Interviewer: What chemical problem does this site pose?

Designer: The target is the small subunit of a bacterial nitrite reductase (NAD(P)H). The site combines loops bearing histidine, proline, tryptophan and glycine with neighbouring strands and acidic side chains, so a binder has to cover rings while satisfying the polar groups among them. All structures and binding outcomes here are computed, with no experiment behind them.

Interviewer: The target sequence is: MINWVRVAASKDVPTNTGLAVEVEDQAVALYKVDGQVYAIEGVCPHAGGPLAEGSLNGCLAMCPWHGWEFDVKTGKCDFNPEIAVKTYPVKEEKGEIFIKI

The starting binder, a nanobody, is: EVQLVESGGGLVQPGGSLTLSCAASGFTFSNYFLAWYRQAPGKKRELVAGVNNKGYTYYMDSVKGRFTISRDNAKNSVYLQMNSLRAEDTAVYYCAAFSMGLDLTTYWGQGTLVTVSS

Numbering runs sequentially along each chain, without an antibody scheme. How do the two meet?

Designer: The binder's CDR1 loop lies against target residues Pro64 to Gly67. CDR2 reaches the target's strands and its acidic Glu69 and Asp78, while CDR3 covers the area around target His46 and Trp68.

Interviewer: What happens to binding in the F33Y mutant?

Designer: It likely goes up. In CDR1, Phe33 rests against target Pro64, Trp65, His66 and Gly67. Tyrosine keeps those contacts and adds a hydrogen bond to the Pro64 backbone, so its hydroxyl probably explains the gain. Elsewhere, binder Lys54 settles against target Glu69, and binder Tyr58 leaves target Gly54. This mutant becomes the working design.

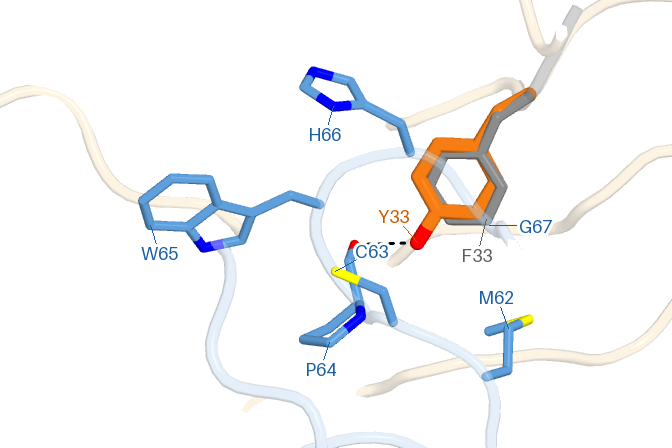
F33Y, with the old side chain in gray, the new one in orange and target residues Met62 to Gly67 in blue. In every panel, a dashed line is a polar contact in that particular model; the text goes by what most predictions agree on, which may be fewer bonds.

Interviewer: True or false: Y33L strengthens binding to the target.

Designer: False; predicted binding gets much weaker. Tyr33 covers the target's Pro64 to Gly67 stretch, but with leucine the binder cannot be placed reliably. Leucine is hydrophobic yet has neither the flat ring nor the hydroxyl, which may be why.

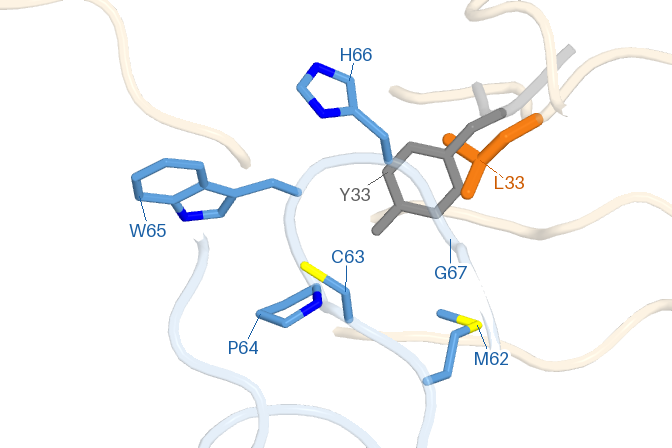
Y33L beside target residues Met62 to Gly67.

Interviewer: I only have budget for mutants that improve binding. Does G101M qualify?

Designer: It doesn't; modelled binding goes down. In this comparison, Gly101 in CDR3 only grazes target His46 and Trp68, and methionine does the same. The contacts don't explain the loss, though the loop may need glycine's backbone freedom.

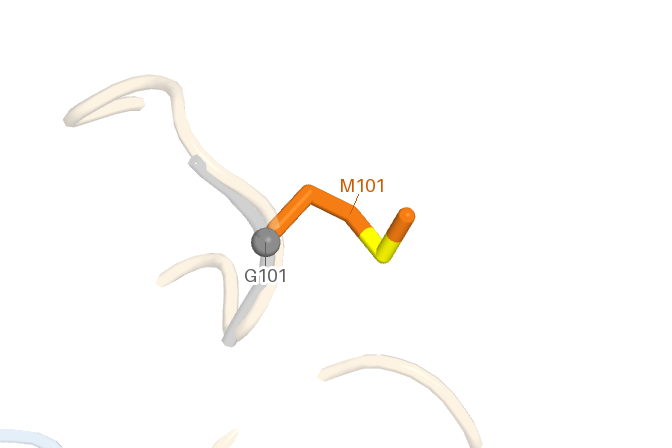
G101M, with no target residue near enough to be drawn.

Interviewer: What does M100I do to binding?

Designer: It likely stays put. Met100 in CDR3 touches target Gly67 and makes a backbone hydrogen bond to Trp68, whereas isoleucine leans on target Phe79. Binder Asn52 also loses its contact and hydrogen bond with Gly67, and binder Tyr56 leaves target Glu69. The new hydrophobic contact may offset these losses. The working design keeps methionine.

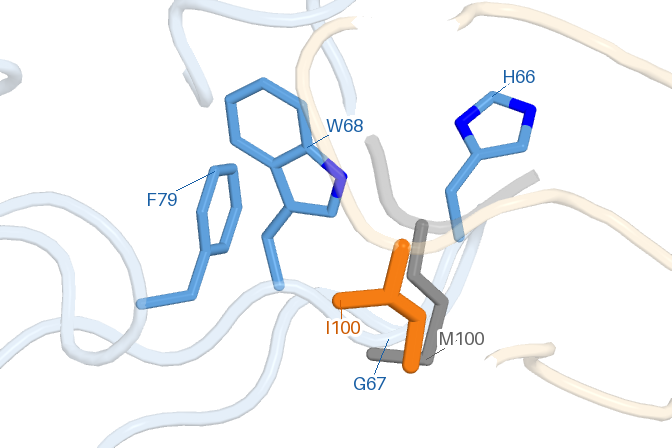
M100I with target His66, Gly67, Trp68 and Phe79.

Interviewer: True or false: Y33H makes binding stronger.

Designer: False; binding is predicted to fall sharply. Where tyrosine hydrogen-bonds to the backbone of target Pro64, histidine yields no trustworthy arrangement of the complex. Its ring can form hydrogen bonds, but it is smaller and more polar, and probably cannot match tyrosine's reach.

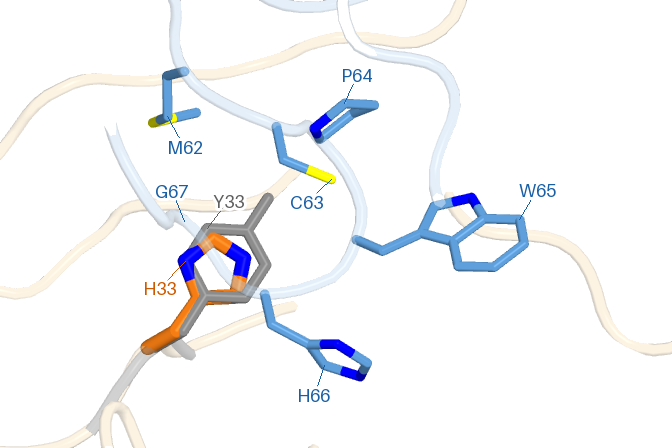
Y33H near target residues Met62 to Gly67.

Interviewer: If I can only pay for improved binding, does Y33W qualify?

Designer: It doesn't; expected binding drops steeply. Tyrosine's fit against target Pro64 to Gly67 gives way to an uncertain placement. Tryptophan's double ring may be too bulky here, and its hydrogen-bond donor sits in a different place.

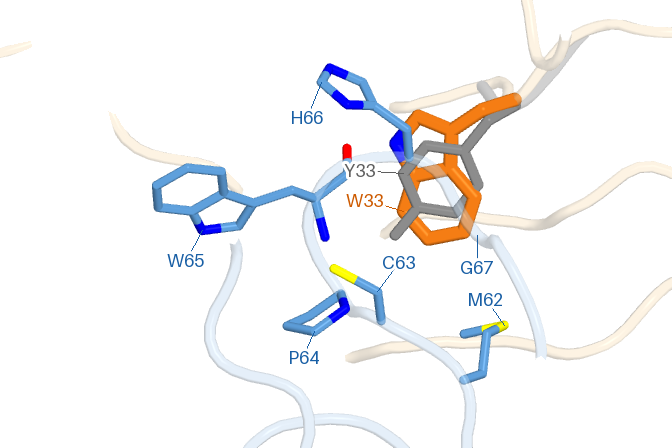
Y33W alongside target residues Met62 to Gly67.

Interviewer: What happens to binding with Y33Q?

Designer: It likely goes far down. The mutant has no dependable binding geometry, so I can't assign new contacts. Glutamine can donate hydrogen bonds, but its flexible chain presumably cannot replace the broad face that tyrosine lays against target Pro64 to Gly67.

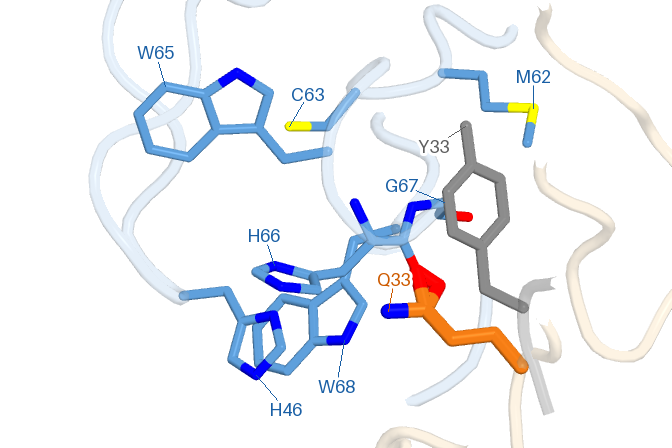
Y33Q with target residues including His46, Trp65, His66 and Trp68.

Interviewer: True or false: M100Y improves binding.

Designer: False; computed binding gets weaker. Tyrosine keeps methionine's contact with target Gly67 and lies against Trp68 and Phe79, but the backbone hydrogen bond to Trp68 disappears. Binder Asn52 leaves Gly67 to hydrogen-bond with target Glu69, and binder Lys54 loses its packing against Glu69. The added ring contacts seem not to repay that disruption.

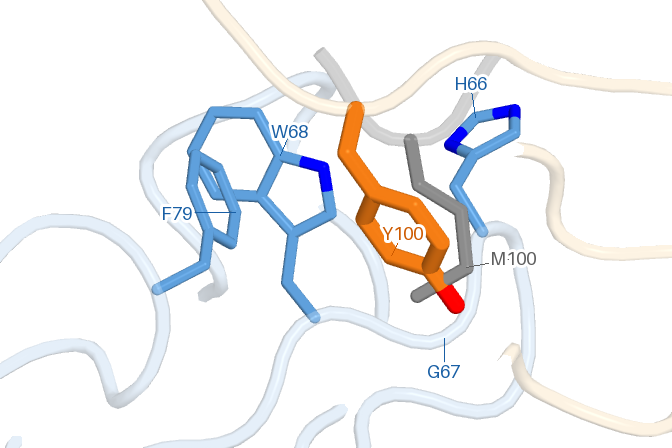
M100Y with target His66, Gly67, Trp68 and Phe79.

Interviewer: My budget covers only gains in binding. Does Y56R qualify?

Designer: It qualifies; predicted binding goes up. Tyr56 in CDR2 rests against target Asn57 and Glu69. Arginine still touches Asn57 and forms a salt bridge with Glu69, a pairing of opposite charges that plausibly drives the gain. Binder Lys54 gives up its own contact and salt bridge with Glu69, while binder Tyr58 regains target Gly54. The working design now carries F33Y and Y56R.

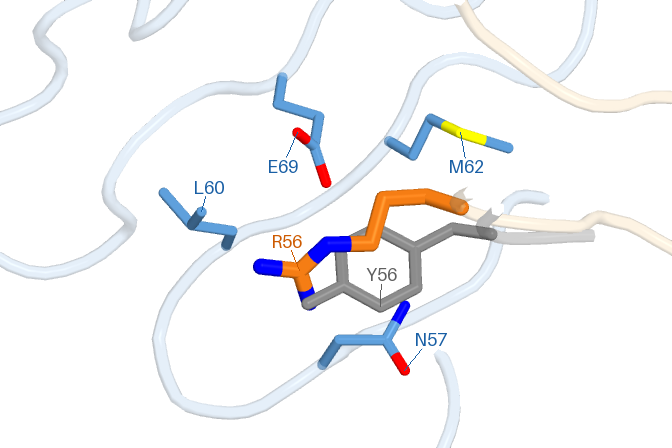
Y56R with target Asn57, Leu60, Met62 and Glu69.

Interviewer: How does binding respond to Y58A?

Designer: It likely falls a long way. Tyr58 in CDR2 spans target Gly54 and Pro64, while alanine reaches only Pro64. Binder Lys54 recovers its salt bridge to target Glu69, but that apparently cannot make up for replacing a whole ring with a methyl group.

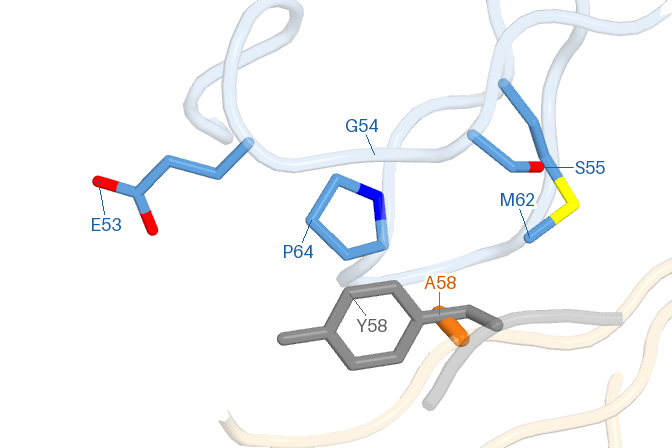
Y58A with target Glu53, Gly54, Ser55, Met62 and Pro64.

Interviewer: True or false: T57V strengthens binding.

Designer: False; predicted binding is essentially unchanged. Thr57 in CDR2 hydrogen-bonds to target Ser55 through its backbone, and the similarly shaped valine does too. That suggests threonine's hydroxyl matters little here. The working design keeps Thr57.

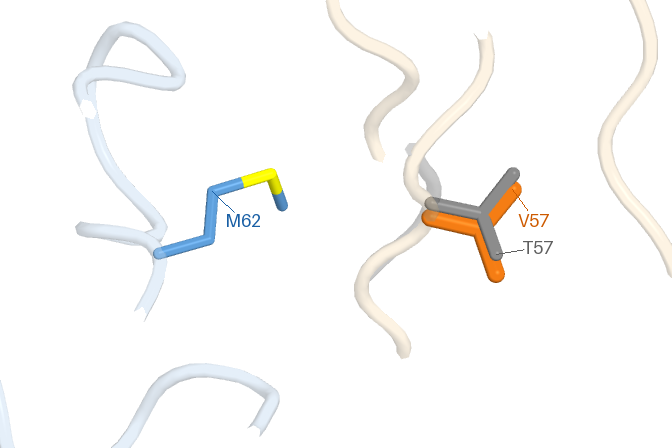
T57V near target Met62.

Interviewer: Does Y58M earn a place in a budget reserved for better binders?

Designer: It doesn't; binding is expected to go down. Tyrosine touches target Gly54 and Pro64, whereas methionine touches Met62 and Pro64. The loss is milder than with alanine, which suggests that a long hydrophobic chain replaces part of what the ring provides.

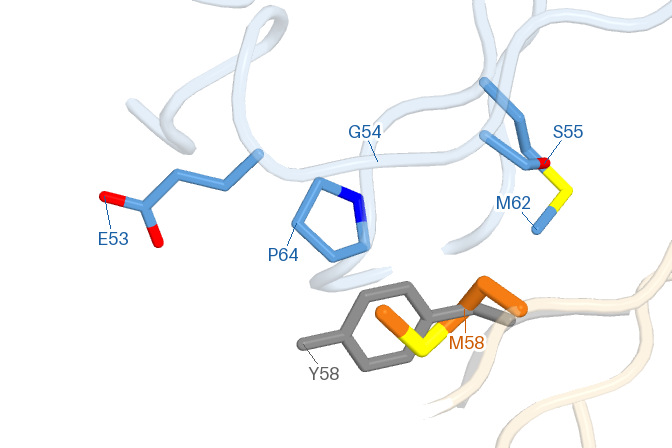
Y58M with target Glu53, Gly54, Ser55, Met62 and Pro64.

Interviewer: What happens to binding in the L104T mutant?

Designer: It likely holds steady. Leu104 in CDR3 sits against target His46, and threonine preserves that contact. The position seems to tolerate a smaller, more polar side chain, but with no gain, leucine stays.

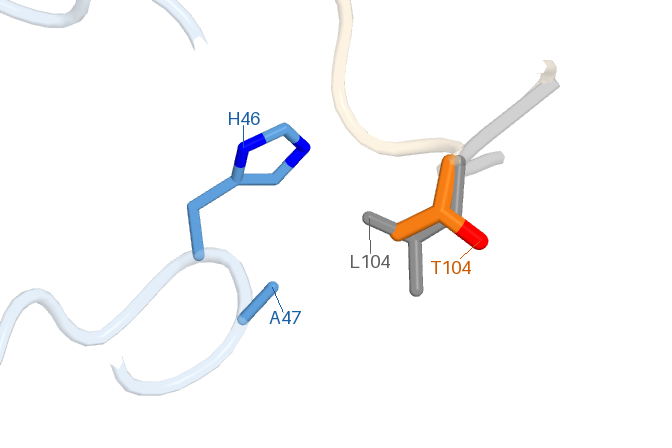
L104T beside target His46 and Ala47.

Interviewer: True or false: N52Y tightens binding.

Designer: False; modelled binding is far weaker. Asn52 in CDR2 tucks against target Met62 and Gly67 and hydrogen-bonds to the Gly67 backbone. With tyrosine, no reliable complex emerges. A large ring probably crowds a space that suits a short amide.

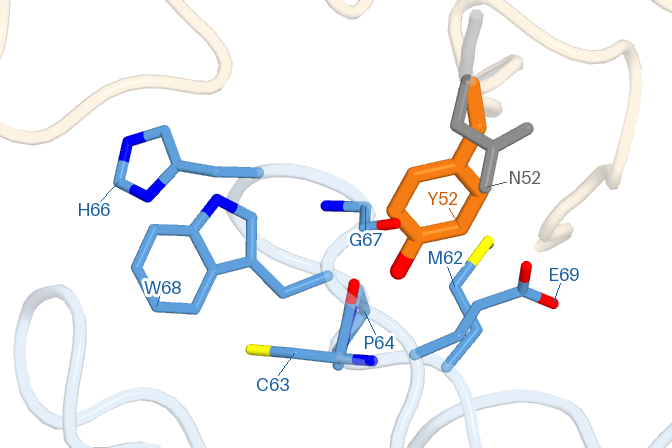
N52Y laid onto the earlier design's pose, with target residues including Met62, Gly67 and Glu69.

Interviewer: With funds only for improvements, should I include N52T?

Designer: No; predicted binding goes down sharply, and the binder's placement is again uncertain. Threonine is small and polar, so bulk alone cannot account for both mutants. Asparagine's particular length and amide geometry may be needed to reach the backbone of target Gly67.

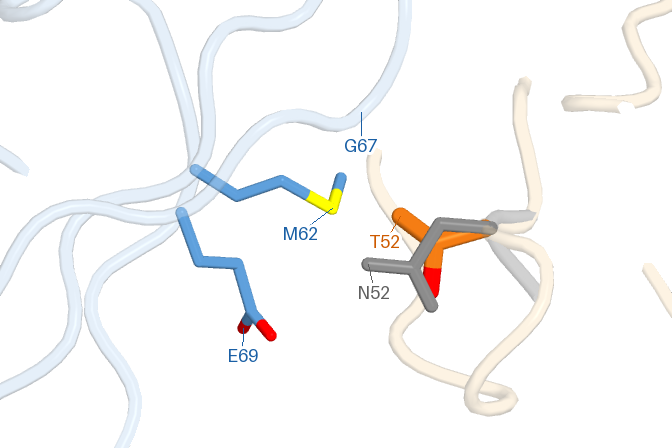
N52T laid onto the earlier design's pose, with target Met62, Gly67 and Glu69.

Interviewer: What does F98L do to binding?

Designer: It likely goes up. Phe98 in CDR3 touches target His66, as does leucine, and binder Leu104 gains a contact with target Ala47. The smaller side chain may let the loop settle more closely while staying hydrophobic. F98L joins F33Y and Y56R in the working design.

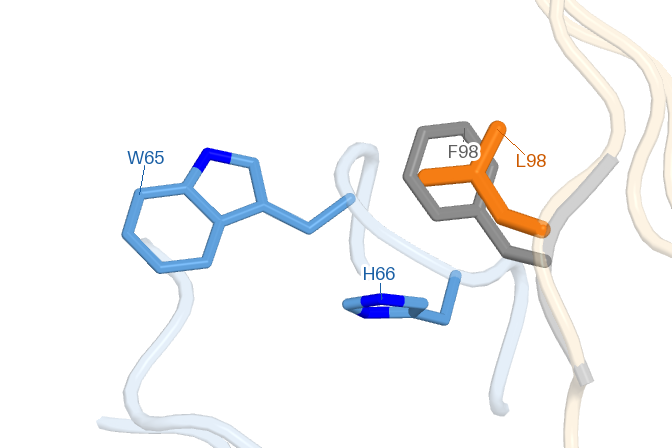
F98L beside target Trp65 and His66.

Interviewer: True or false: G101H strengthens binding to the target.

Designer: False; binding is predicted to weaken. In this working design, Gly101 makes a backbone hydrogen bond to target His46, and histidine retains it, so the contacts offer no explanation. As with methionine, adding a side chain may restrict the loop's shape.

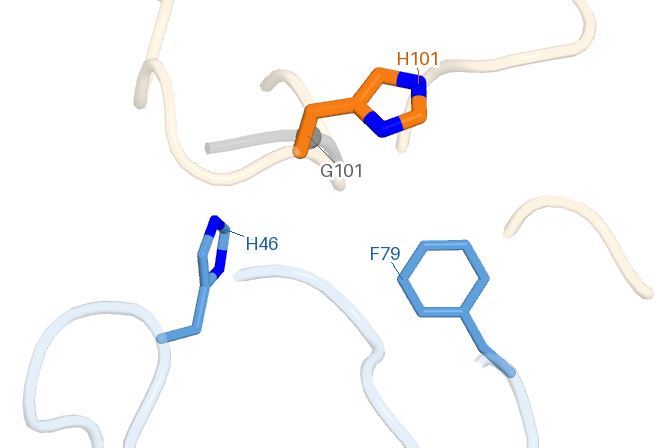
G101H with target His46 and Phe79.

Interviewer: On the same budget, does Y33Q qualify with Y56R and F98L in place?

Designer: It doesn't; computed binding drops heavily. The ring and hydroxyl that engage target Pro64 are gone, and once more the binder has no convincing position. Gains elsewhere apparently do not make Tyr33 dispensable.

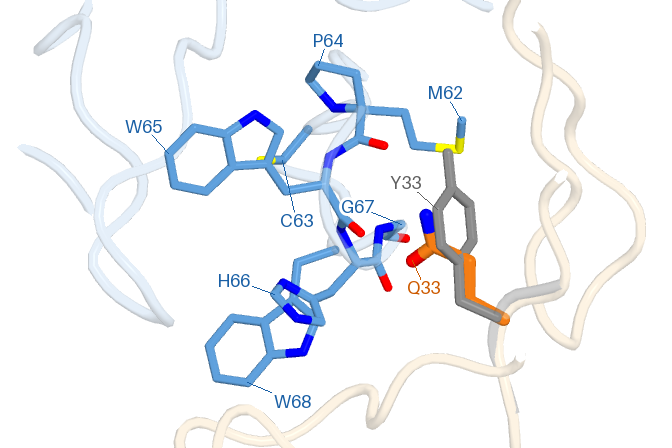
Y33Q laid onto the earlier design's pose, with target residues Met62 to Trp68.

Interviewer: Which design is best overall?

Designer: The one carrying F33Y, Y56R and F98L. It is predicted to bind far better than the starting nanobody, and its interface is modelled with confidence. Its sequence is: EVQLVESGGGLVQPGGSLTLSCAASGFTFSNYYLAWYRQAPGKKRELVAGVNNKGRTYYMDSVKGRFTISRDNAKNSVYLQMNSLRAEDTAVYYCAALSMGLDLTTYWGQGTLVTVSS

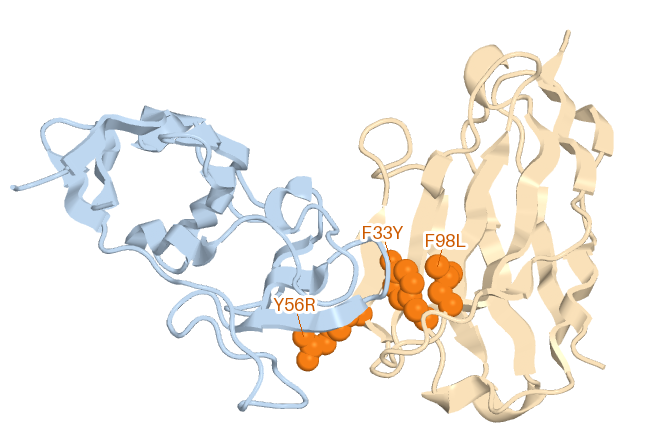
The whole final complex, with the target in pale blue, the binder in pale orange and the side chains that differ from the start as orange spheres.

Interviewer: What does this target want from a binder?

Designer: The predictions favor side chains that both fit against the target's Pro64 to Gly67 stretch and hydrogen-bond to its backbone. On the binder, that means tyrosine at 33 and asparagine at 52. They also favor a broad ring at 58, where tyrosine spans target Gly54 and Pro64, a positive arginine at 56 facing target Glu69, and leucine over phenylalanine at 98 beside target His66.

Binder positions 57 and 104 look more forgiving, accepting valine and threonine respectively, and position 100 accepts isoleucine as well as methionine. The predictions argue against tyrosine at 100, against giving Gly101 a large side chain, and against trading Tyr58's ring for methionine or, especially, alanine. They also weigh heavily against replacing Asn52 or Tyr33: phenylalanine is a weaker option at 33, and every other substitute tried at those two positions leaves no reliably modelled complex.